Client: The target is a hemerythrin-like domain-containing protein from the Terrabacteria group: MEQATLGKALELEHRQIDGGIESYLAAADGEAADPAPLRTALAGLRRHIYLEEQFLFPPLQAAGLMGPIFVMLREHGALWRAMDAVEALPSSPLGTTAIRDACTALLALLDAHNSKEEPIIYTQADKVLDAAASAELLDFLAQGTVPDGWVCAAV

The starting minibinder is: RRLTDAERDRAIVRSQARGLVAMADDEQTVRDFFAQFLARYGGRRRIRRIGEREQRRALAIIRRRAAQ

Backbone model:
């Protein structure tokens, strides 16, 4: 179970999201950047936040991680607003610098968030969630969708 | 030996404060956590006193980091 743990699966999703945003930023100045990797990464991040707030954080809070989860929830709010800022910007050539700046700010927030979440929160997930809870989370990870109109708790 | 209720309560609140300061970036996050904590649990006098003490400790830690 060590290589296919819940924590490792969640970390992998972090890398996929990071990679999509980084791919967008890697486009050469003056080229039309393909928006599909960015769009996919943002949708994945919103889904990832939902997954955590719905399936991961409640059992961790019940197990006594109130302080750490409080911080994670606040940072989810900041990430949600940063994603909204990216999506509000026009995709025209005049908007390219603004979108790149917003994506860079989002990646900085994401790096700060993930670098704490992975060693502190995800290591506890493998210890705290029972088999049924883990299976439910993994089912969502594989094929779940965010309910229409859902917004993270700290927005 | 078994912990008294007061020792248990302090250990629980200190554990939360330790986790909080490991992750919090600023004093306002610490204040907001303890405002929420005391609103929920601070009706009991012992919990309120422990929470206020742990808040001061957490703020001191964050302030020391900010000064570096």
């Amino acid at each position: 179970m060590e290589q296919a743990t819940l924590g490792k699966a969640l970390e992998l999703e972090h890398r996929q999201i990071d990679g999509g945003i980084e791919s967008y930023l890697a486009a050469a100045d003056g080229e039309a950047a393909d928006p599909a990797p960015l769009r996919t990464a943002l949708a994945g991040l919103r889904r990832h936040i939902y997954l955590e707030e719905q399936f991961l954080f409640p059992p961790l809070q019940a197990a006594g991680l109130m302080g750490p989860i409080f911080v994670m929830l606040r940072e989810h709010g900041a990430l949600w607003r940063a994603m909204d800022a990216v999506e509000a910007l026009p995709s025209s050539p005049l908007g390219t610098t603004a979108i790149r700046d917003a994506c860079t700010a989002l990646l900085a927030l994401l790096d700060a968030h993930n670098s704490k979440e992975e060693p502190i929160i995800y290591t506890q997930a493998d210890k705290v969630l029972d088999a049924a809870a883990s299976a439910e989370l993994l089912d969502f990870l594989a094929q779940g969708t965010v309910p229409d109109g859902w917004v993270c708790a700290a927005v | 030996r078994r912990l008294t209720d007061a020792e248990r309560d302090r250990a629980i609140v200190r554990s939360q404060a330790r986790g909080l300061v490991a992750m919090a970036d600023d004093e306002q996050t610490v204040r907001d956590f303890f405002a929420q904590f005391l609103a929920r649990y601070g009706g009991r006098r012992r919990i309120r006193r422990i929470g206020e003490r742990e808040q001061r400790r957490a703020l001191a830690i964050i302030r020391r980091r900010a000064a570096q």

All structures and outcomes here are computed predictions, so real binding may differ.

The first trial is Gln16Arg/Asp25Met/Thr29Lys/Phe33Trp. What do these binder mutations replace?

Consultant: Gln16 hydrogen-bonds to the target backbone at Gly64, Met66 and Gly67, and Asp25 forms a salt bridge with target Lys116. Thr29 and Phe33 lie against target Phe70, with Phe33 also covering Met66 and Gly67. The variant scores far below the start and has no reliable pose. Crowding is plausible, but no single mutation can be blamed.

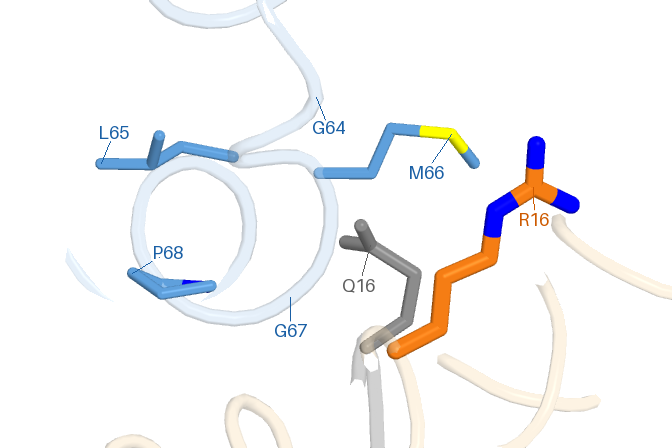
Gln16Arg overlaid on the earlier pose near target Gly64 to Pro68, with the old side chain gray, the new one orange and the target blue. Only one of the repeated predictions is pictured each time, with dashes for its possible hydrogen bonds; the text follows the consensus of the predictions, so the two can differ.

Client: What about Gly19Arg/Leu20Val/Met23Gln/Ala24Lys?

Consultant: Met23 nestles among target Pro68, Val71, Met72, Lys116, Ile120 and Ile121, while the other three only graze the target. The modelled interface deteriorates sharply. The binder moves, placing Arg19 against target Glu53, Pro58 and Gln61, and Gln23 against Ala62. Polar glutamine probably suits the original, largely hydrophobic patch poorly.

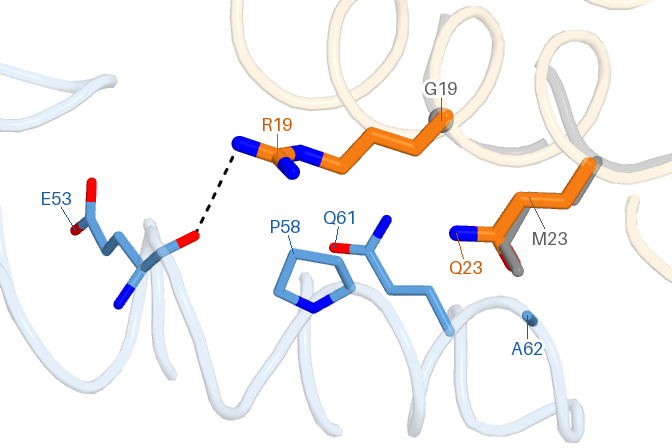
Met23Gln/Gly19Arg near target Glu53, Pro58, Gln61 and Ala62, with the old binder overlaid on the new pose.

Client: And Met23Ile/Asp32Arg?

Consultant: Met23 covers that patch, while Asp32 touches target Phe70 and pairs with Arg74. This greatly underperforms in silico. Ile23 keeps most of the packing but loses target Ile121 and a backbone hydrogen bond to Lys116. Arg32 puts positive charge beside target Arg74, likely turning attraction into repulsion.

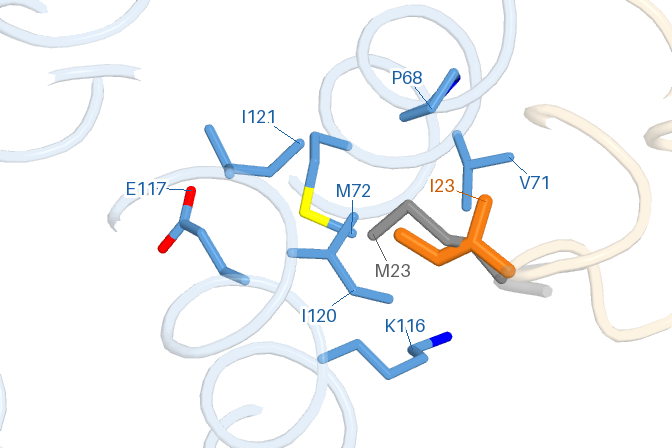
Met23Ile among target Pro68, Val71, Met72, Lys116 and Ile120.

Client: How does Gln16His/Met23Leu fare?

Consultant: Gln16 bonds to the target backbone around Met66, and Met23 occupies the hydrophobic patch. The modelled interface improves, making this the parent, the design that later mutations build on. His16 rests on target Met66 and bonds backbone to backbone with Gly67. Leu23 retains methionine's contacts, perhaps with less flexibility to lose, though either mutation could explain the gain.

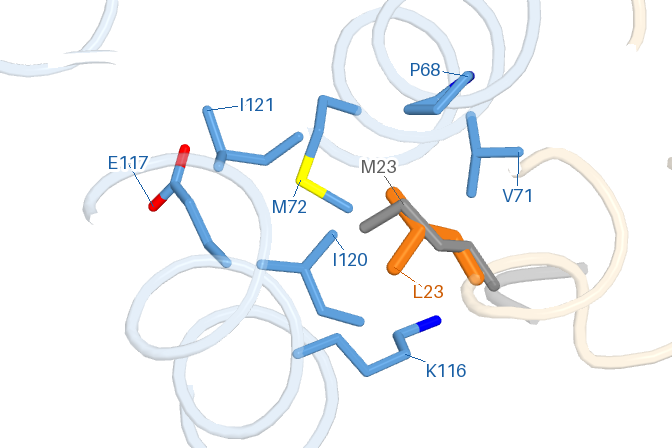
Met23Leu among target Pro68, Val71, Met72, Lys116 and Ile121.

Client: What does His16Ile/Asp25His do?

Consultant: His16 meets target Met66 and Gly67, and Asp25, in a binder loop, pairs with target Lys116. The variant scores below the parent. Ile16 keeps only the Met66 contact, His25 just brushes Lys116, and Leu23 slips off target Met72 and Ile120. The lost salt bridge may contribute.

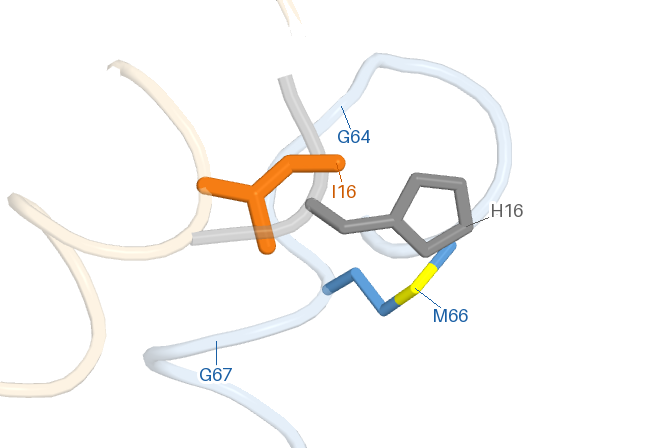
His16Ile beside target Gly64, Met66 and Gly67.

Client: And Arg10Glu/Gly19Ile/Leu20Phe/Thr29Glu?

Consultant: Arg10 has no lasting target contact. Gly19 skims target Pro68, Leu20 lies on Gly67, and Thr29 hydrogen-bonds to Arg74. The combination is predicted to weaken binding greatly, and no dependable pose emerges. Extra bulk at 19 and 20 may hold the binder's first helix away.

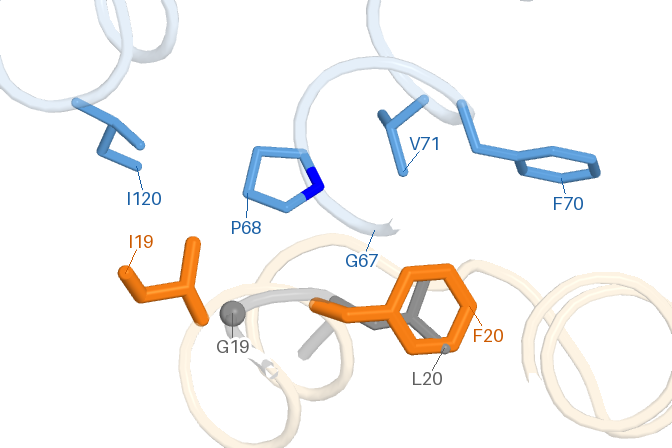
Leu20Phe/Gly19Ile near target Gly67, Pro68, Phe70 and Val71.

Client: What happens with His16Val/Leu23Tyr?

Consultant: His16 sits on target Met66, and Leu23 on the hydrophobic patch. The variant scores about level with the parent, which stays. Val16 still touches Met66, while Tyr23 covers much of the patch and adds a hydrogen bond to target Lys116's backbone. An aromatic ring apparently fits here.

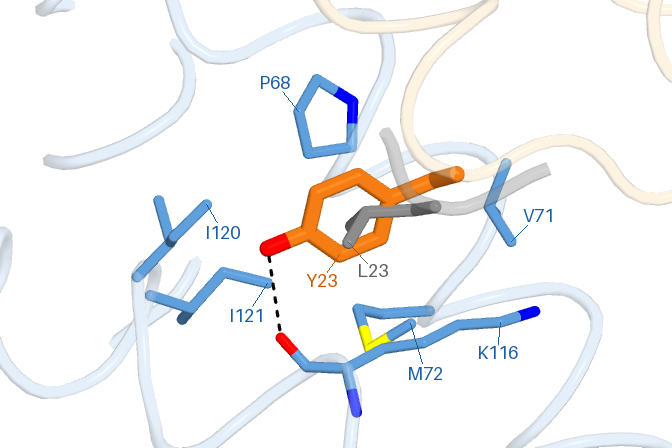
Leu23Tyr among target Pro68, Val71, Met72 and Lys116.

Client: How about Arg18Ile/Asp32Gln?

Consultant: Arg18 grazes target Pro68, and Asp32 forms the salt bridge with target Arg74. The modelled interface deteriorates severely. Ile18 remains peripheral, and Gln32 still touches target Phe70 and hydrogen-bonds to Arg74. A neutral amide may be a poor substitute for the charge, although the mutation at 18 could also matter.

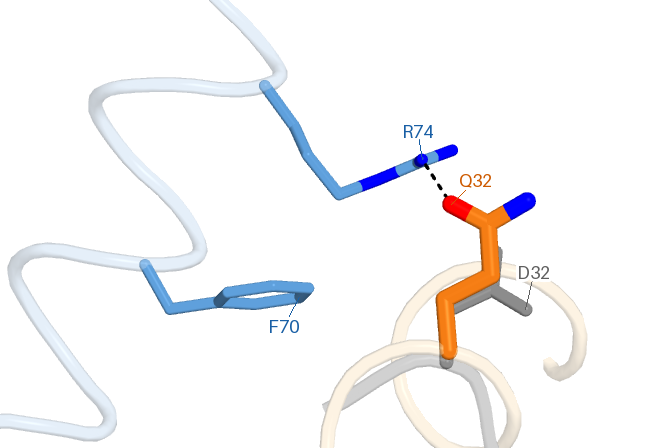
Asp32Gln beside target Phe70 and Arg74.

Client: And Gly19Met/Asp32Gly/Phe33Ile/Gln36Leu?

Consultant: Gly19 lies near target Pro68; the others, on the binder's second helix, all contact target Phe70. This scores far below the parent, without a trustworthy pose. Removing both the acid and the aromatic ring probably undermines that face, and glycine may loosen the helix.

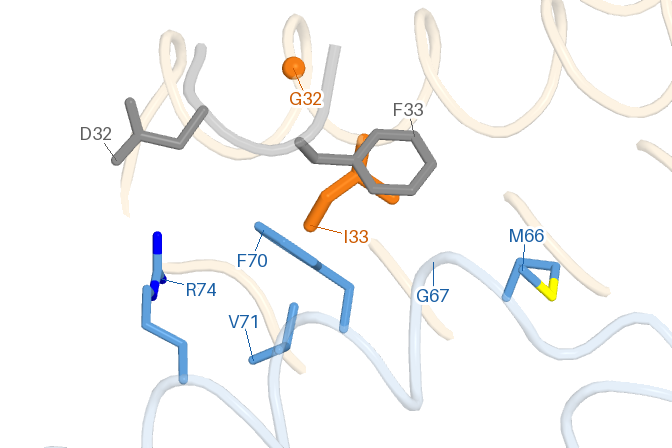
Phe33Ile/Asp32Gly near target Met66, Gly67, Phe70 and Arg74.

Client: What comes of Leu20Met/Ala24Leu/Gln28Thr/Phe33Met?

Consultant: Leu20 and Phe33 both cover target Gly67, while Ala24 and Gln28 lightly touch target Val71 and Arg74, respectively. The variant underperforms badly in silico and cannot be placed reliably. Glycine leaves the target backbone exposed, and flexible methionines may cover it less snugly.

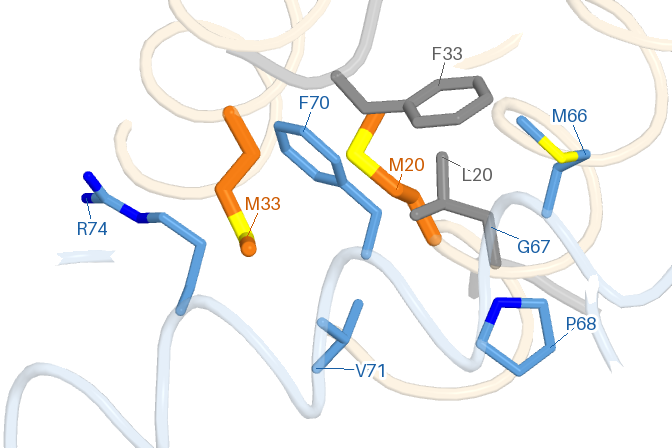
Phe33Met/Leu20Met near target Met66, Gly67, Phe70 and Val71.

Client: What about Val13Ile/His16Ser?

Consultant: Val13 makes no persistent target contact, and His16 leans on target Met66. The pair is predicted to strengthen binding and is carried forward. Ile13 stays out of contact, Ser16 hydrogen-bonds to the target backbone at Met66 and Gly67, and binder Phe37 regains contact with Met66. A small hydroxyl side chain may suit this exposed backbone, but serine's effect is not isolated.

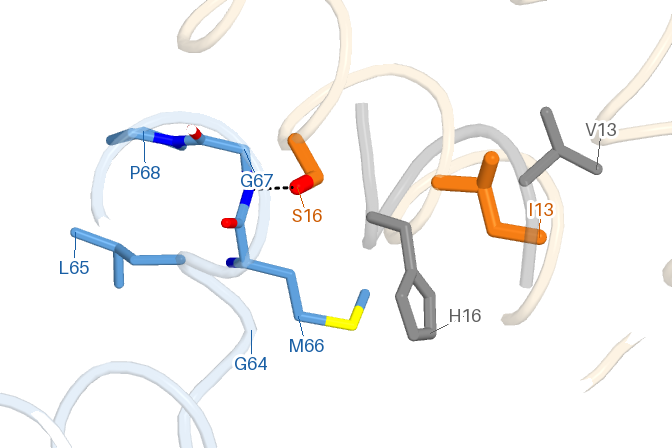
His16Ser/Val13Ile with target Gly64 to Pro68.

Client: And Arg45Glu/Glu52Leu?

Consultant: Both sit on the binder's third helix, without lasting target contacts. The modelled interface is essentially unchanged, so the parent stays. Neither replacement engages the target, which probably explains the indifference.

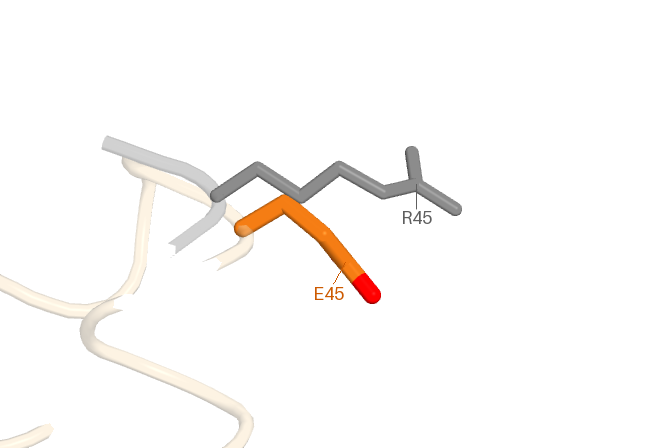
Arg45Glu, with no target residue near enough to draw.

Client: How does Leu20Ser/Phe37Ile compare?

Consultant: Leu20 rests on target Gly67, and Phe37 on target Met66. The variant falls far below the parent in silico. Ser20 merely skims target Gly67 and Val71, and Ile37 loses contact. The shorter side chains seem unable to span the gap.

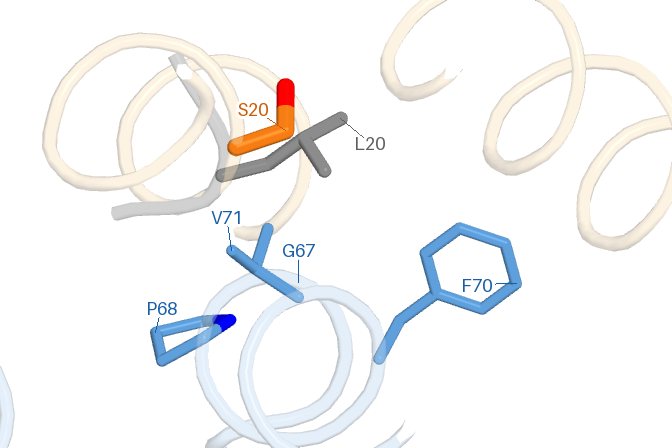
Leu20Ser near target Gly67, Pro68, Phe70 and Val71.

Client: What of Asp25Arg/Phe33Ser/Phe37Arg/Tyr41Glu?

Consultant: Asp25 pairs with target Lys116; both phenylalanines press against target Met66, which Tyr41 grazes. The modelled interface deteriorates greatly and the pose shifts. Arg25 loses contact, Ser33 meets target Ser115 and Pro119, and Arg37 pairs with target Asp111, whose negative charge also lies near Glu41. These polar contacts apparently cannot replace the aromatic packing.

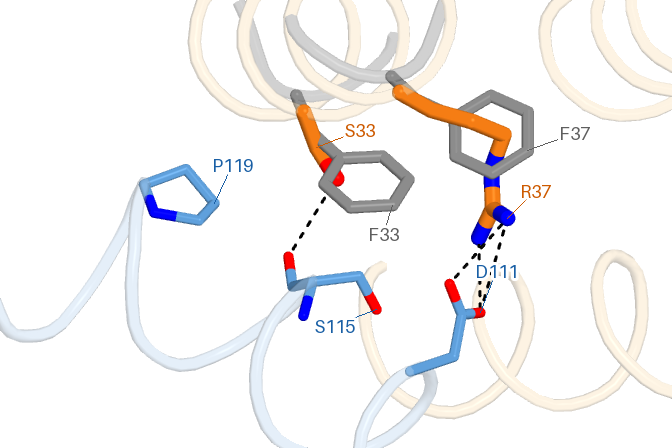
Phe33Ser/Phe37Arg near target Asp111, Ser115 and Pro119, with the old binder overlaid on the new pose.

Client: And Ser16Asn/Leu20His/Gln36Glu/Phe37Met?

Consultant: Ser16, Leu20 and Phe37 gather around target Met66 and Gly67, while Gln36 touches target Phe70. This is predicted to weaken binding substantially. Asn16 and His20 both add hydrogen bonds to the target backbone, and Glu36 stays on Phe70. However, Met37 hardly reaches target Met66 and binder Phe33 loses it, so the lost packing may outweigh the new bonds.

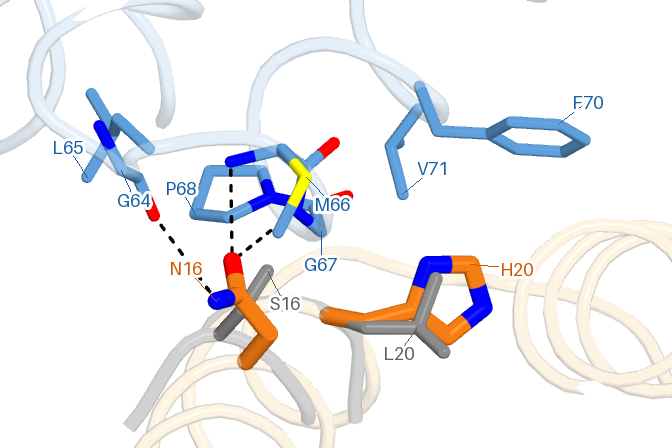
Ser16Asn/Leu20His near target Gly64, Met66, Gly67 and Val71.

Client: What does Leu20Met/Leu23Ala/Phe33Ser/Phe37Ala give?

Consultant: Together, the original residues cover target Met66, Gly67, Pro68, Phe70 and Val71. The variant scores far below the parent, with its pose uncertain. Shrinking three large side chains likely removes too much hydrophobic surface.

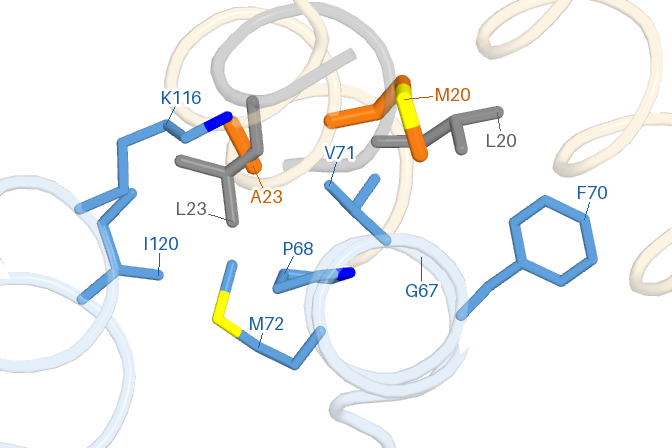
Leu23Ala/Leu20Met near target Gly67, Pro68, Val71 and Lys116.

Client: How about Asp25Lys/Phe33Tyr/Gln36Asn/Phe37Trp?

Consultant: Asp25 pairs with target Lys116, though it also lies near Glu75. Phe33 and Gln36 touch target Phe70, and Phe37 touches Met66. This underperforms heavily in silico. Tyr33 preserves the ring's contacts, but Lys25 forfeits the salt bridge, Asn36 scarcely reaches Phe70, and Trp37 disengages. Being aromatic may not suffice at 37.

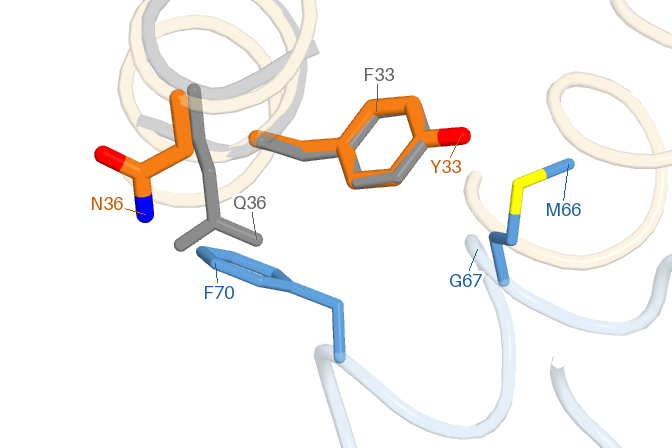
Phe33Tyr/Gln36Asn beside target Met66, Gly67 and Phe70.

Client: And Leu20Tyr/Leu23Ala/Phe33Tyr/Phe37Gln?

Consultant: Leu23 occupies the patch around target Val71, and the others surround target Met66 and Gly67. The modelled interface deteriorates steeply, leaving no convincing pose. Alanine and glutamine probably sacrifice packing, while the tyrosines may crowd the surface.

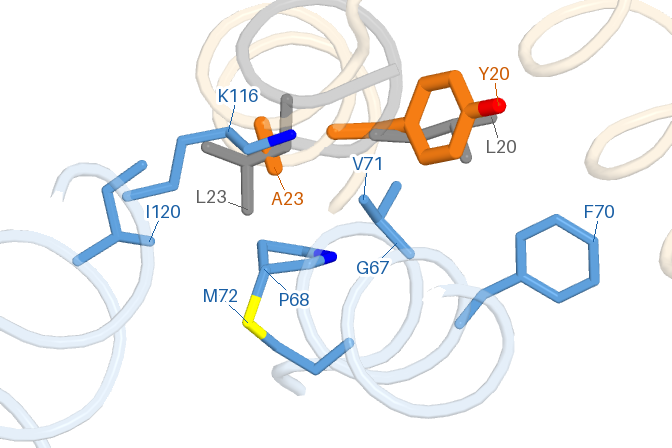
Leu23Ala/Leu20Tyr near target Gly67, Pro68, Val71 and Lys116.

Client: What happens with Gln36Glu/Gly43Pro/Arg44Asn/Arg45Glu?

Consultant: Gln36 lies against target Phe70; the rest, where a binder loop enters the third helix, have no stable target contact. The variant scores above the parent and replaces it. Glu36 only brushes Phe70 and the others remain uninvolved, so contacts do not explain the gain. A stiffer loop or less positive charge might.

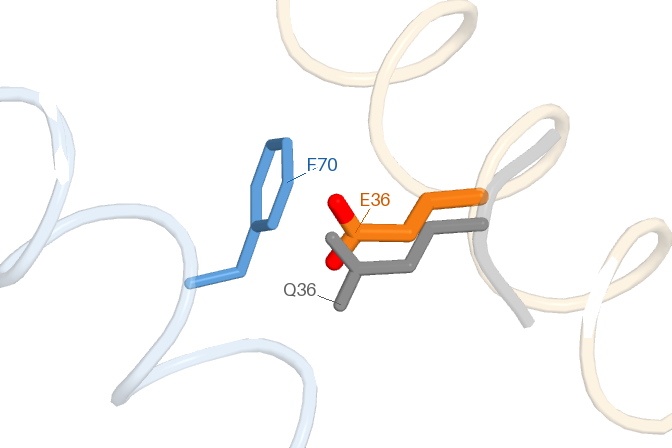
Gln36Glu beside target Phe70.

Client: Which design is best overall?

Consultant: That one, which carries Val13Ile/Gln16Ser/Met23Leu/Gln36Glu/Gly43Pro/Arg44Asn/Arg45Glu. It scores far above the start and has a confidently predicted interface: RRLTDAERDRAIIRSSARGLVALADDEQTVRDFFAEFLARYGPNERIRRIGEREQRRALAIIRRRAAQ

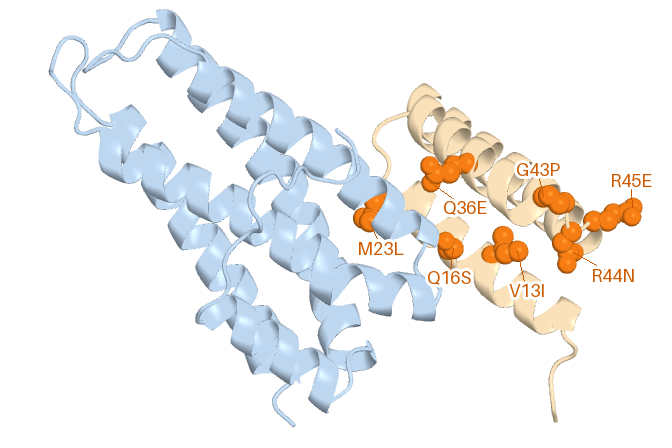
The final complex, with the target pale blue, the binder pale orange and side chains changed from the start as orange spheres.

Client: What does this target want from a binder?

Consultant: The predictions favor a hydrophobic face: Leu20 over target Gly67, Phe33 across target Met66, Gly67 and Phe70, and Phe37 on Met66. They favor a sizeable, mostly nonpolar residue at 23, such as leucine, against target Pro68, Val71, Lys116 and Ile120. Around this face, Ser16 bonds to the target backbone, Thr29 touches target Phe70, and Asp25 and Asp32 pair with target Lys116 and Arg74, respectively.

They disfavor bulk at 19, alanine or glutamine at 23, losing either aspartate, and replacing Leu20, Phe33 or Phe37. Because mutations always come in groups here, each preference remains an inference.